Engineer: The target is a cupin domain protein from Brevibacillus. The site mixes aromatic and charged side chains on strands and loops, so how does a helical minibinder cover the rings while accommodating the charges?

The target sequence is: MKRFSFALTYGKNVTHYDSLHLIMSRIGKLPADTYMNCAYLSPQGKIGYHQATLPQLLLVLSGDGWVRTDTSDYVYVQSGDAVYWESGEWHETITESGMVSIILEATDLFRRISMLEYTEEGNSQT

The starting binder is: DRALRLFRRHPRARALFSEFYDRHRPFFREAFRNPSMSFREFYAALLEEGKGSPALEEMQALFARLAGPGALEELFRYFFERFQRYYLEAARR

Predicted structure:
């Protein structure tokens, strides 16, 4: 499991086409055959523990939650965070307050990510 | 309730929580995995673990101001009770 950021703080100010007060955060260049869904998790909701059949990218648009694998802690995520799972990884997503996310699935997804990867100081993430 | 609603609706509250939780994940893991730990013991240990943390101090002030005295403690009680169950269920696998 890997974590990335597309949060406002890593975005670029854009003035092209007379744009104003615009920050754009680049997420990636997706494969042509990417499966994409929006997940609406109400408070106390979850995406149940299961195995990724394809590489998967979770983009948290609003709210917050926790993600885990079979070998990791519950890792906190909020809007502007992204989570990547390899094909074959077991994973679960939970929320106590609610979360809206986009879920992307494709065979060549990892190479297409343009976001900054989180690096751990004093903590382990895999 | 009031603490959780503030947490849900307030981006700064969530940002502070994210910073604090991420820096102290080993503490939270060990605490949530211990079925014998009471919330009183957990919260006392949390305050000691977070001693001098700007994120924890700002959370205490923010929650007290917007949701009343003891609101942050109520938030952590909610999470402790929920997450202790999550970790115990995960360990059975």
């Amino acid at each position: 499991m890997k974590r990335f950021s597309f949060a406002l703080t890593y975005g670029k100010n854009v003035t092209h086409y007379d744009s104003l007060h615009l920050i754009m955060s680049r997420i990636g260049k997706l494969p042509a055959d990417t499966y994409m869904n929006c997940a609406y998790l109400s408070p106390q909701g979850k995406i149940g523990y299961h195995q990724a059949t394809l590489p998967q990218l979770l983009l948290v648009l609003s709210g917050d939650g926790w993600v885990r694998t079979d070998t990791s802690d519950y890792v906190y995520v909020q809007s502007g965070d992204a989570v990547y799972w390899e094909s074959g990884e077991w994973h679960e997503t939970i929320t106590e307050s609610g979360m809206v996310s986009i879920i992307l699935e494709a065979t060549d997804l990892f190479r297409r990510i343009s976001m900054l990867e989180y690096t751990e100081e004093g903590n382990s993430q895999t | 309730d009031r603490a959780l609603r503030l947490f849900r609706r307030h981006p700064r509250a969530r940002a502070l929580f994210s910073e604090f939780y991420d820096r102290h994940r080993p503490f939270f893991r060990e605490a949530f995995r211990n079925p014998s730990m009471s919330f009183r013991e957990f919260y006392a240990a949390l305050l000691e673990e977070g001693k001098g943390s700007p994120a924890l101090e700002e959370m205490q002030a923010l929650f007290a101001r917007l949701a009343g005295p003891g609101a942050l403690e109520e938030l952590f009680r909610y999470f402790f009770e929920r997450f202790q169950r999550y970790y115990l269920e995960a360990a059975r696998r």

Analyst: That has to be judged position by position. Every structure here is predicted, and every binding outcome is computed from its interface rather than measured. Each candidate is compared with the parent, the best design so far.

Engineer: What about Y21F with R82T in the binder?

Analyst: The starting design has no reliable placement, so neither old residue has known partners. The pair gives a predicted loss. Placement stays uncertain, leaving no contacts to explain it.

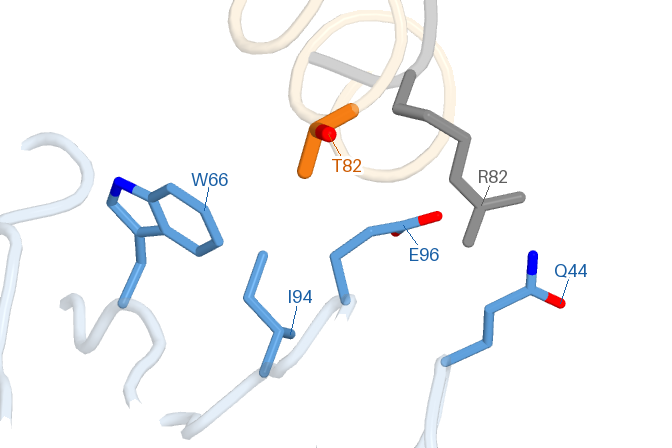
R82T near target Gln44, Trp66, Ile94 and Glu96, with the old side chain gray, the new one orange and target residues blue. Dashes in these pictures mark polar contacts in a single prediction; only those that persist from model to model count as bonds in the text.

Engineer: And F83L?

Analyst: Phe83, in binder helix 5, likewise has no assignable contacts. This is a predicted gain, and becomes the parent. Leu83 rests against target Trp66, where a smaller hydrophobic side chain may fit more easily.

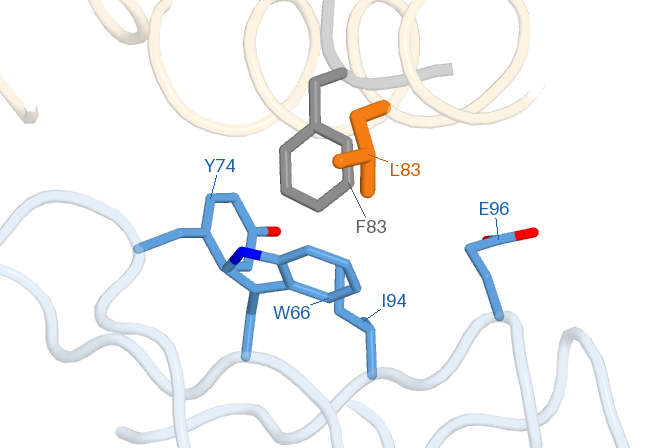
F83L with target Trp66, Tyr74, Ile94 and Glu96.

Engineer: What does D22N do?

Analyst: Asp22, in binder helix 2, forms a salt bridge with target Arg3. The predicted gain is large, and the mutation is kept. Asn22 lies against target Tyr76 and hydrogen-bonds to its backbone, while binder Arg8 gains a bond to target Ser97. The amide can donate a hydrogen bond, unlike a carboxylate, which may outweigh the salt bridge.

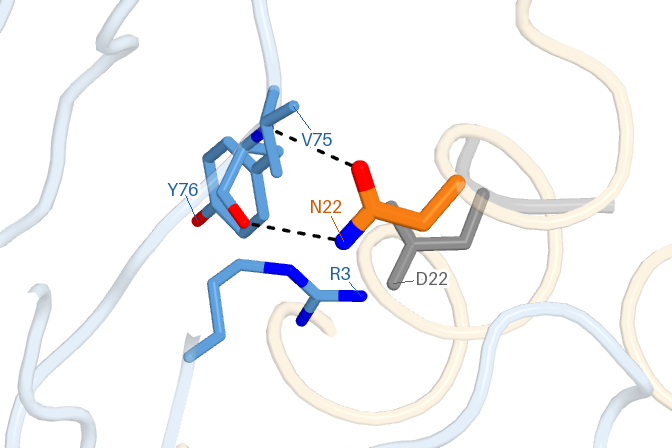
D22N with target Arg3, Val75 and Tyr76.

Engineer: Does E19R matter?

Analyst: Binder Glu19 has no consistent target partner. The prediction is essentially unchanged, so the parent stays. Arg19 finds no partner either, presumably making its charge unimportant.

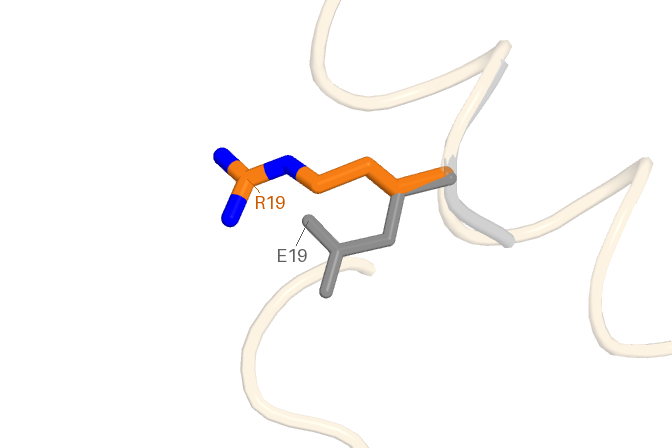
E19R, with no target residue close enough to draw.

Engineer: How about Y87L?

Analyst: Tyr87, in binder helix 5, leans on target Tyr74. A large predicted loss follows. Leucine still reaches Tyr74, but binder Arg8 and Arg25 lose their links to target Ser97 and Glu120. The broad ring may steady the whole arrangement.

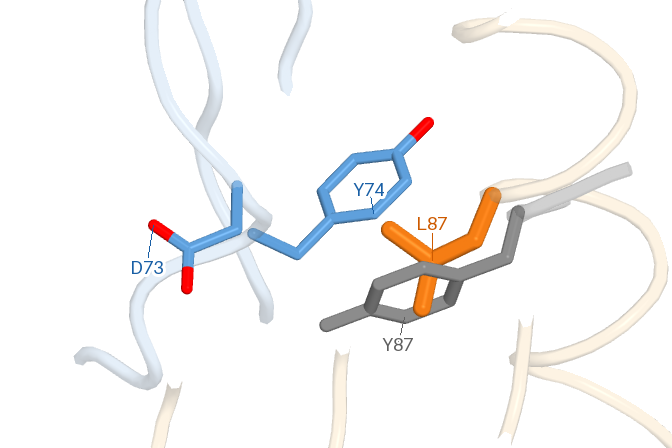
Y87L with target Asp73 and Tyr74.

Engineer: And S18V?

Analyst: Binder Ser18 sits against target Tyr76. Valine brings a large predicted loss. It touches target Gln78 too, yet binder Tyr78 loses its hydrogen bond to target Glu96. Perhaps the branched side chain crowds the interface and shifts the helices.

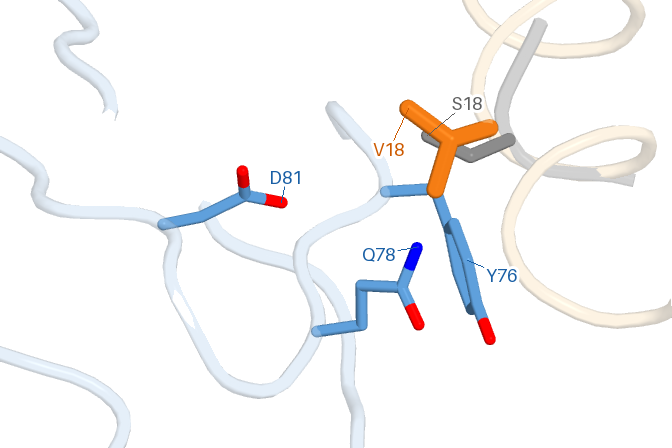
S18V with target Tyr76, Gln78 and Asp81.

Engineer: What happens with L83N?

Analyst: Binder Leu83 contacts target Trp66. The predicted loss is large. The binder no longer docks convincingly, probably because a short polar amide covers an indole poorly.

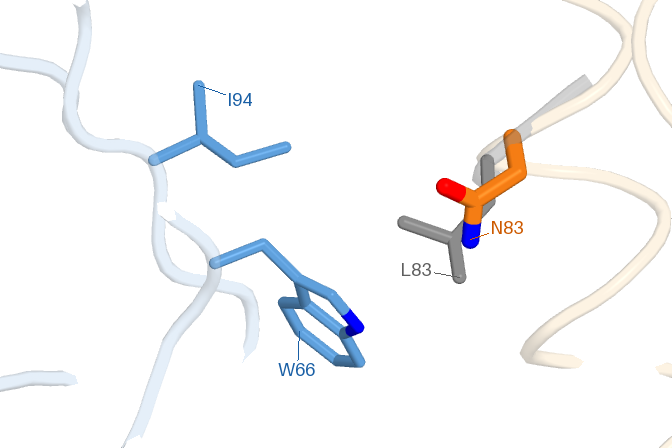
L83N overlaid on the parent's pose, with target Trp66 and Ile94.

Engineer: And R14S?

Analyst: Arg14, in binder helix 2, lies against target Asp64. This one is a predicted loss. Serine hydrogen-bonds to target Gln78 instead, and binder Tyr78 loses its bond to target Glu96. Arginine's reach and charge may suit the acidic neighbour better.

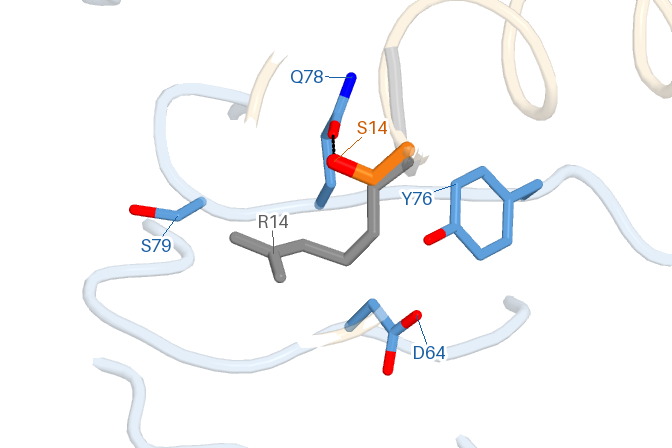
R14S with target Asp64, Tyr76, Gln78 and Ser79.

Engineer: What about Y78E?

Analyst: Binder Tyr78, in helix 5, touches and hydrogen-bonds to target Glu96. The result is a predicted loss. Glutamate places a negative charge beside Glu96, so repulsion is the likely cause.

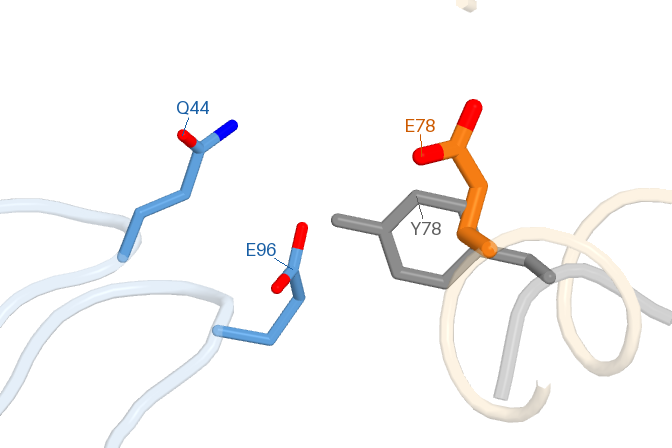
Y78E with target Gln44 and Glu96.

Engineer: And Y78H?

Analyst: Replacing that same tyrosine leaves the prediction about level, and the parent stands. Histidine keeps both the contact and the hydrogen bond with target Glu96, suggesting that either polar ring serves.

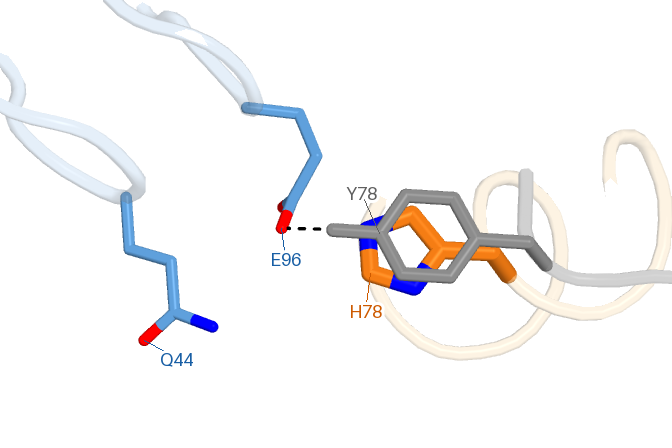
Y78H with target Gln44 and Glu96.

Engineer: How does Y21I with R82N fare?

Analyst: Binder Tyr21 touches target Trp66, Val75 and Tyr76 and bonds to the Tyr74 backbone. Binder Arg82 touches target Gln44 and forms a salt bridge with Glu96. Together the mutations give a predicted loss. Ile21 retains only Tyr76, and Asn82 only a simple contact with Glu96. Losing the tyrosine's reach could matter, but the effects cannot be separated.

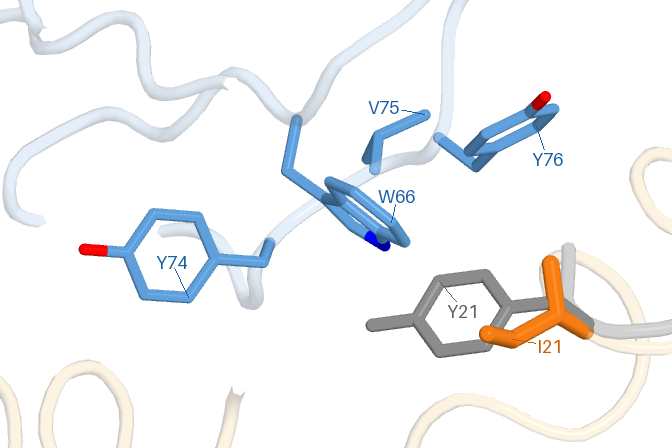
Y21I with target Trp66, Tyr74, Val75 and Tyr76.

Engineer: And F17M with R25Y?

Analyst: In binder helix 2, Phe17 spans target Trp66 and Tyr76. Binder Arg25 touches target Asp73 and Val75 and pairs with Glu120, though it lies near positive Arg3. The combination produces a large predicted loss. Met17 reaches only Tyr76, while Tyr25 trades the salt bridge for a bond to the Asp73 backbone. Either change could be responsible.

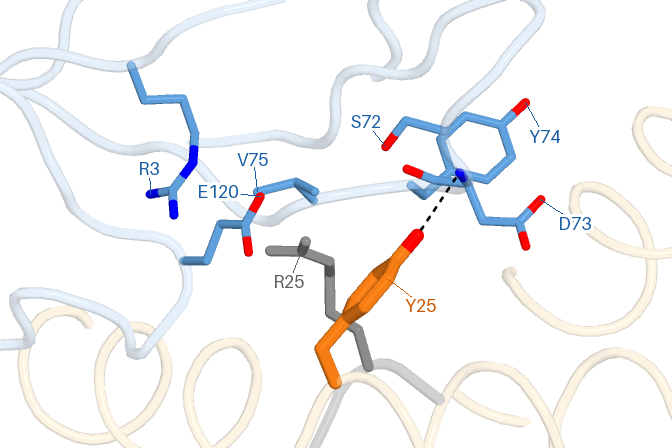
R25Y with target Arg3, Ser72, Asp73, Tyr74, Val75 and Glu120.

Engineer: What about N22L with R29H?

Analyst: Binder Asn22 bonds to the target Tyr76 backbone, and binder Arg29 forms a salt bridge with target Asp73. A large predicted loss results, with no dependable placement left. Leucine's side chain cannot hydrogen-bond and histidine is mostly neutral, so both polar anchors may be gone.

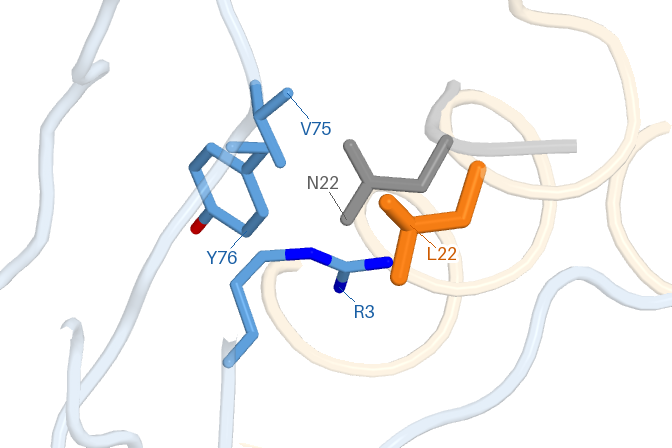
N22L with target Arg3, Val75 and Tyr76.

Engineer: And L83K?

Analyst: This again replaces the binder leucine against target Trp66, and it is a predicted loss. Lysine still touches the ring, probably through its carbon chain, but its charge may be costly there.

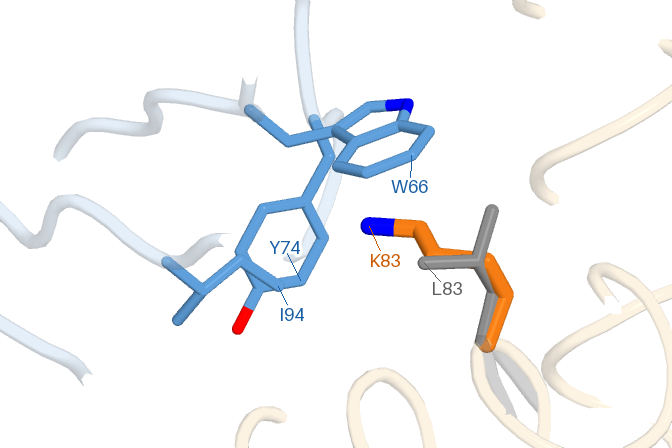
L83K with target Trp66, Tyr74 and Ile94.

Engineer: What does F17L do?

Analyst: Binder Phe17 contacts target Trp66 and Tyr76. Leucine yields a predicted loss. Like methionine, it keeps only Tyr76, suggesting that the aromatic ring fills this space better.

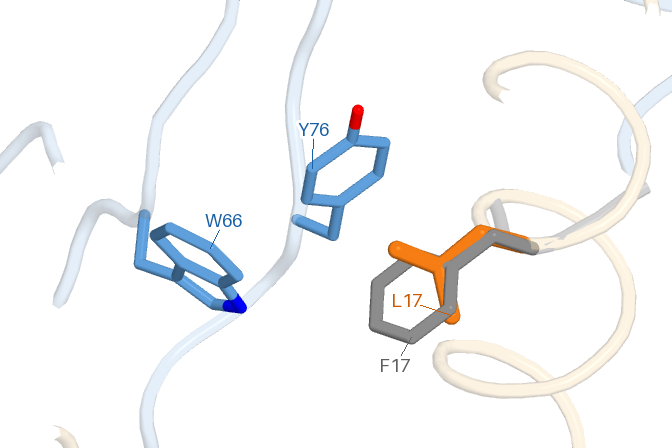
F17L with target Trp66 and Tyr76.

Engineer: How about R23G with R82L?

Analyst: Binder Arg23 just grazes target Gly122, while binder Arg82 meets target Gln44 and pairs with Glu96. This is a predicted gain, and both mutations enter the parent. Gly23 skims target Gly122 and Ser124, Leu82 touches Glu96 without a salt bridge, and binder Tyr86 gains contact with target Trp66. Binder Arg8 and Tyr78 lose hydrogen bonds. Closer seating of helix 5 might compensate, but neither mutation can be credited alone.

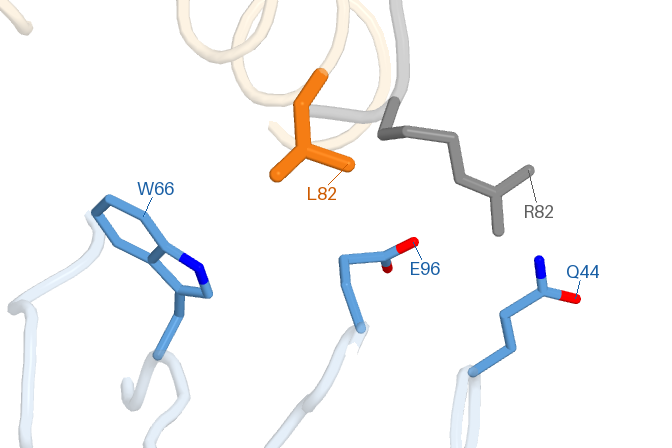
R82L with target Gln44, Trp66 and Glu96.

Engineer: And A15R?

Analyst: Binder Ala15 only brushes target Gln78. No real change is predicted, so alanine stays. Arginine makes equally little contact, probably remaining in solvent.

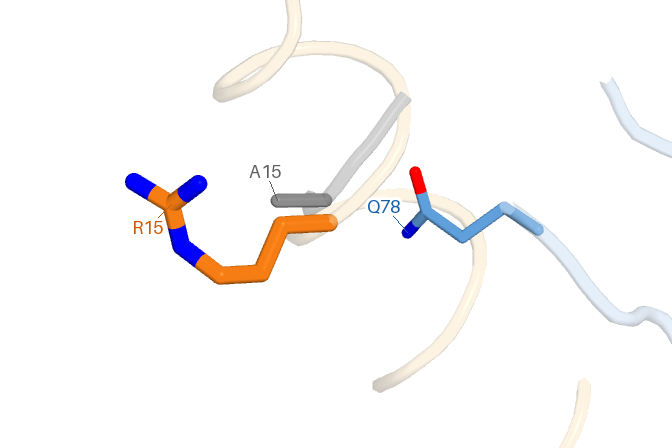
A15R with target Gln78.

Engineer: What about R29W?

Analyst: Binder Arg29 holds its salt bridge with target Asp73. Tryptophan gives a predicted loss. It touches target Asp73, Tyr74 and Asn123 and bonds to the Tyr74 backbone, but the salt bridge goes. Binder Tyr86 and Tyr87 also lose hydrogen bonds, so the bulky ring may displace helix 5.

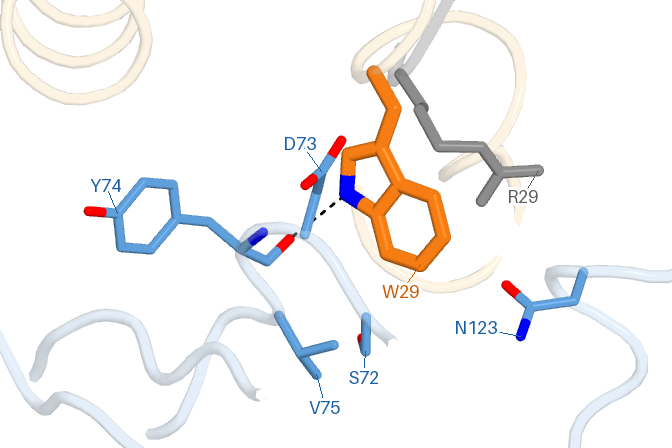
R29W with target Ser72, Asp73, Tyr74, Val75 and Asn123.

Engineer: Which design comes out best overall?

Analyst: The one carrying D22N, R23G, R82L and F83L, a large predicted gain over the start, with a confidently modelled interface.

Its sequence is: DRALRLFRRHPRARALFSEFYNGHRPFFREAFRNPSMSFREFYAALLEEGKGSPALEEMQALFARLAGPGALEELFRYFFELLQRYYLEAARR

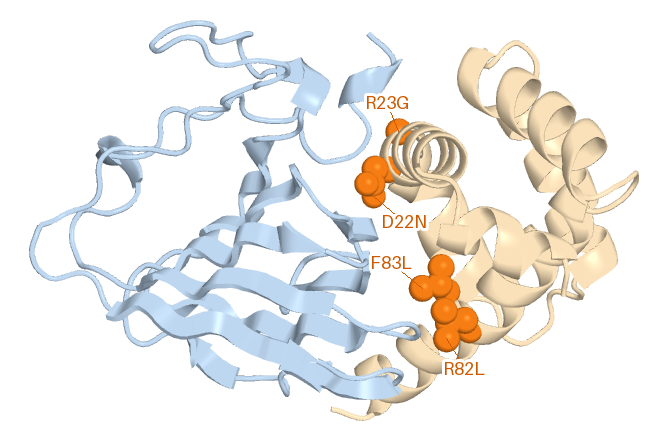
The final complex, with the target pale blue, the binder pale orange and side chains differing from the start as orange spheres.

Engineer: So what does this target want from a binder?

Analyst: The predictions favor covering target Trp66, Tyr74 and Tyr76 while hydrogen-bonding to the strand's backbone. Binder helix 2 meets Tyr76 with aromatic Phe17 and Tyr21, small Ser18 and the Asn22 amide. Binder Arg25 and Arg29 pair with target Asp73, and Arg14 is preferred over serine.

In binder helix 5, the predictions favor hydrophobic Leu83 against target Trp66 and aromatic Tyr87 against Tyr74. Binder Tyr86 touches both rings and bonds to target Glu96, though it is never varied. Binder Leu82 and Gly23 are supported only as a pair, while positions 15 and 19 tolerate arginine.

They disfavor valine at binder position 18, asparagine or lysine at 83, glutamate at 78, leucine at 17 or 87, and tryptophan at 29. Extra contacts at one position can come with a predicted loss when others slip.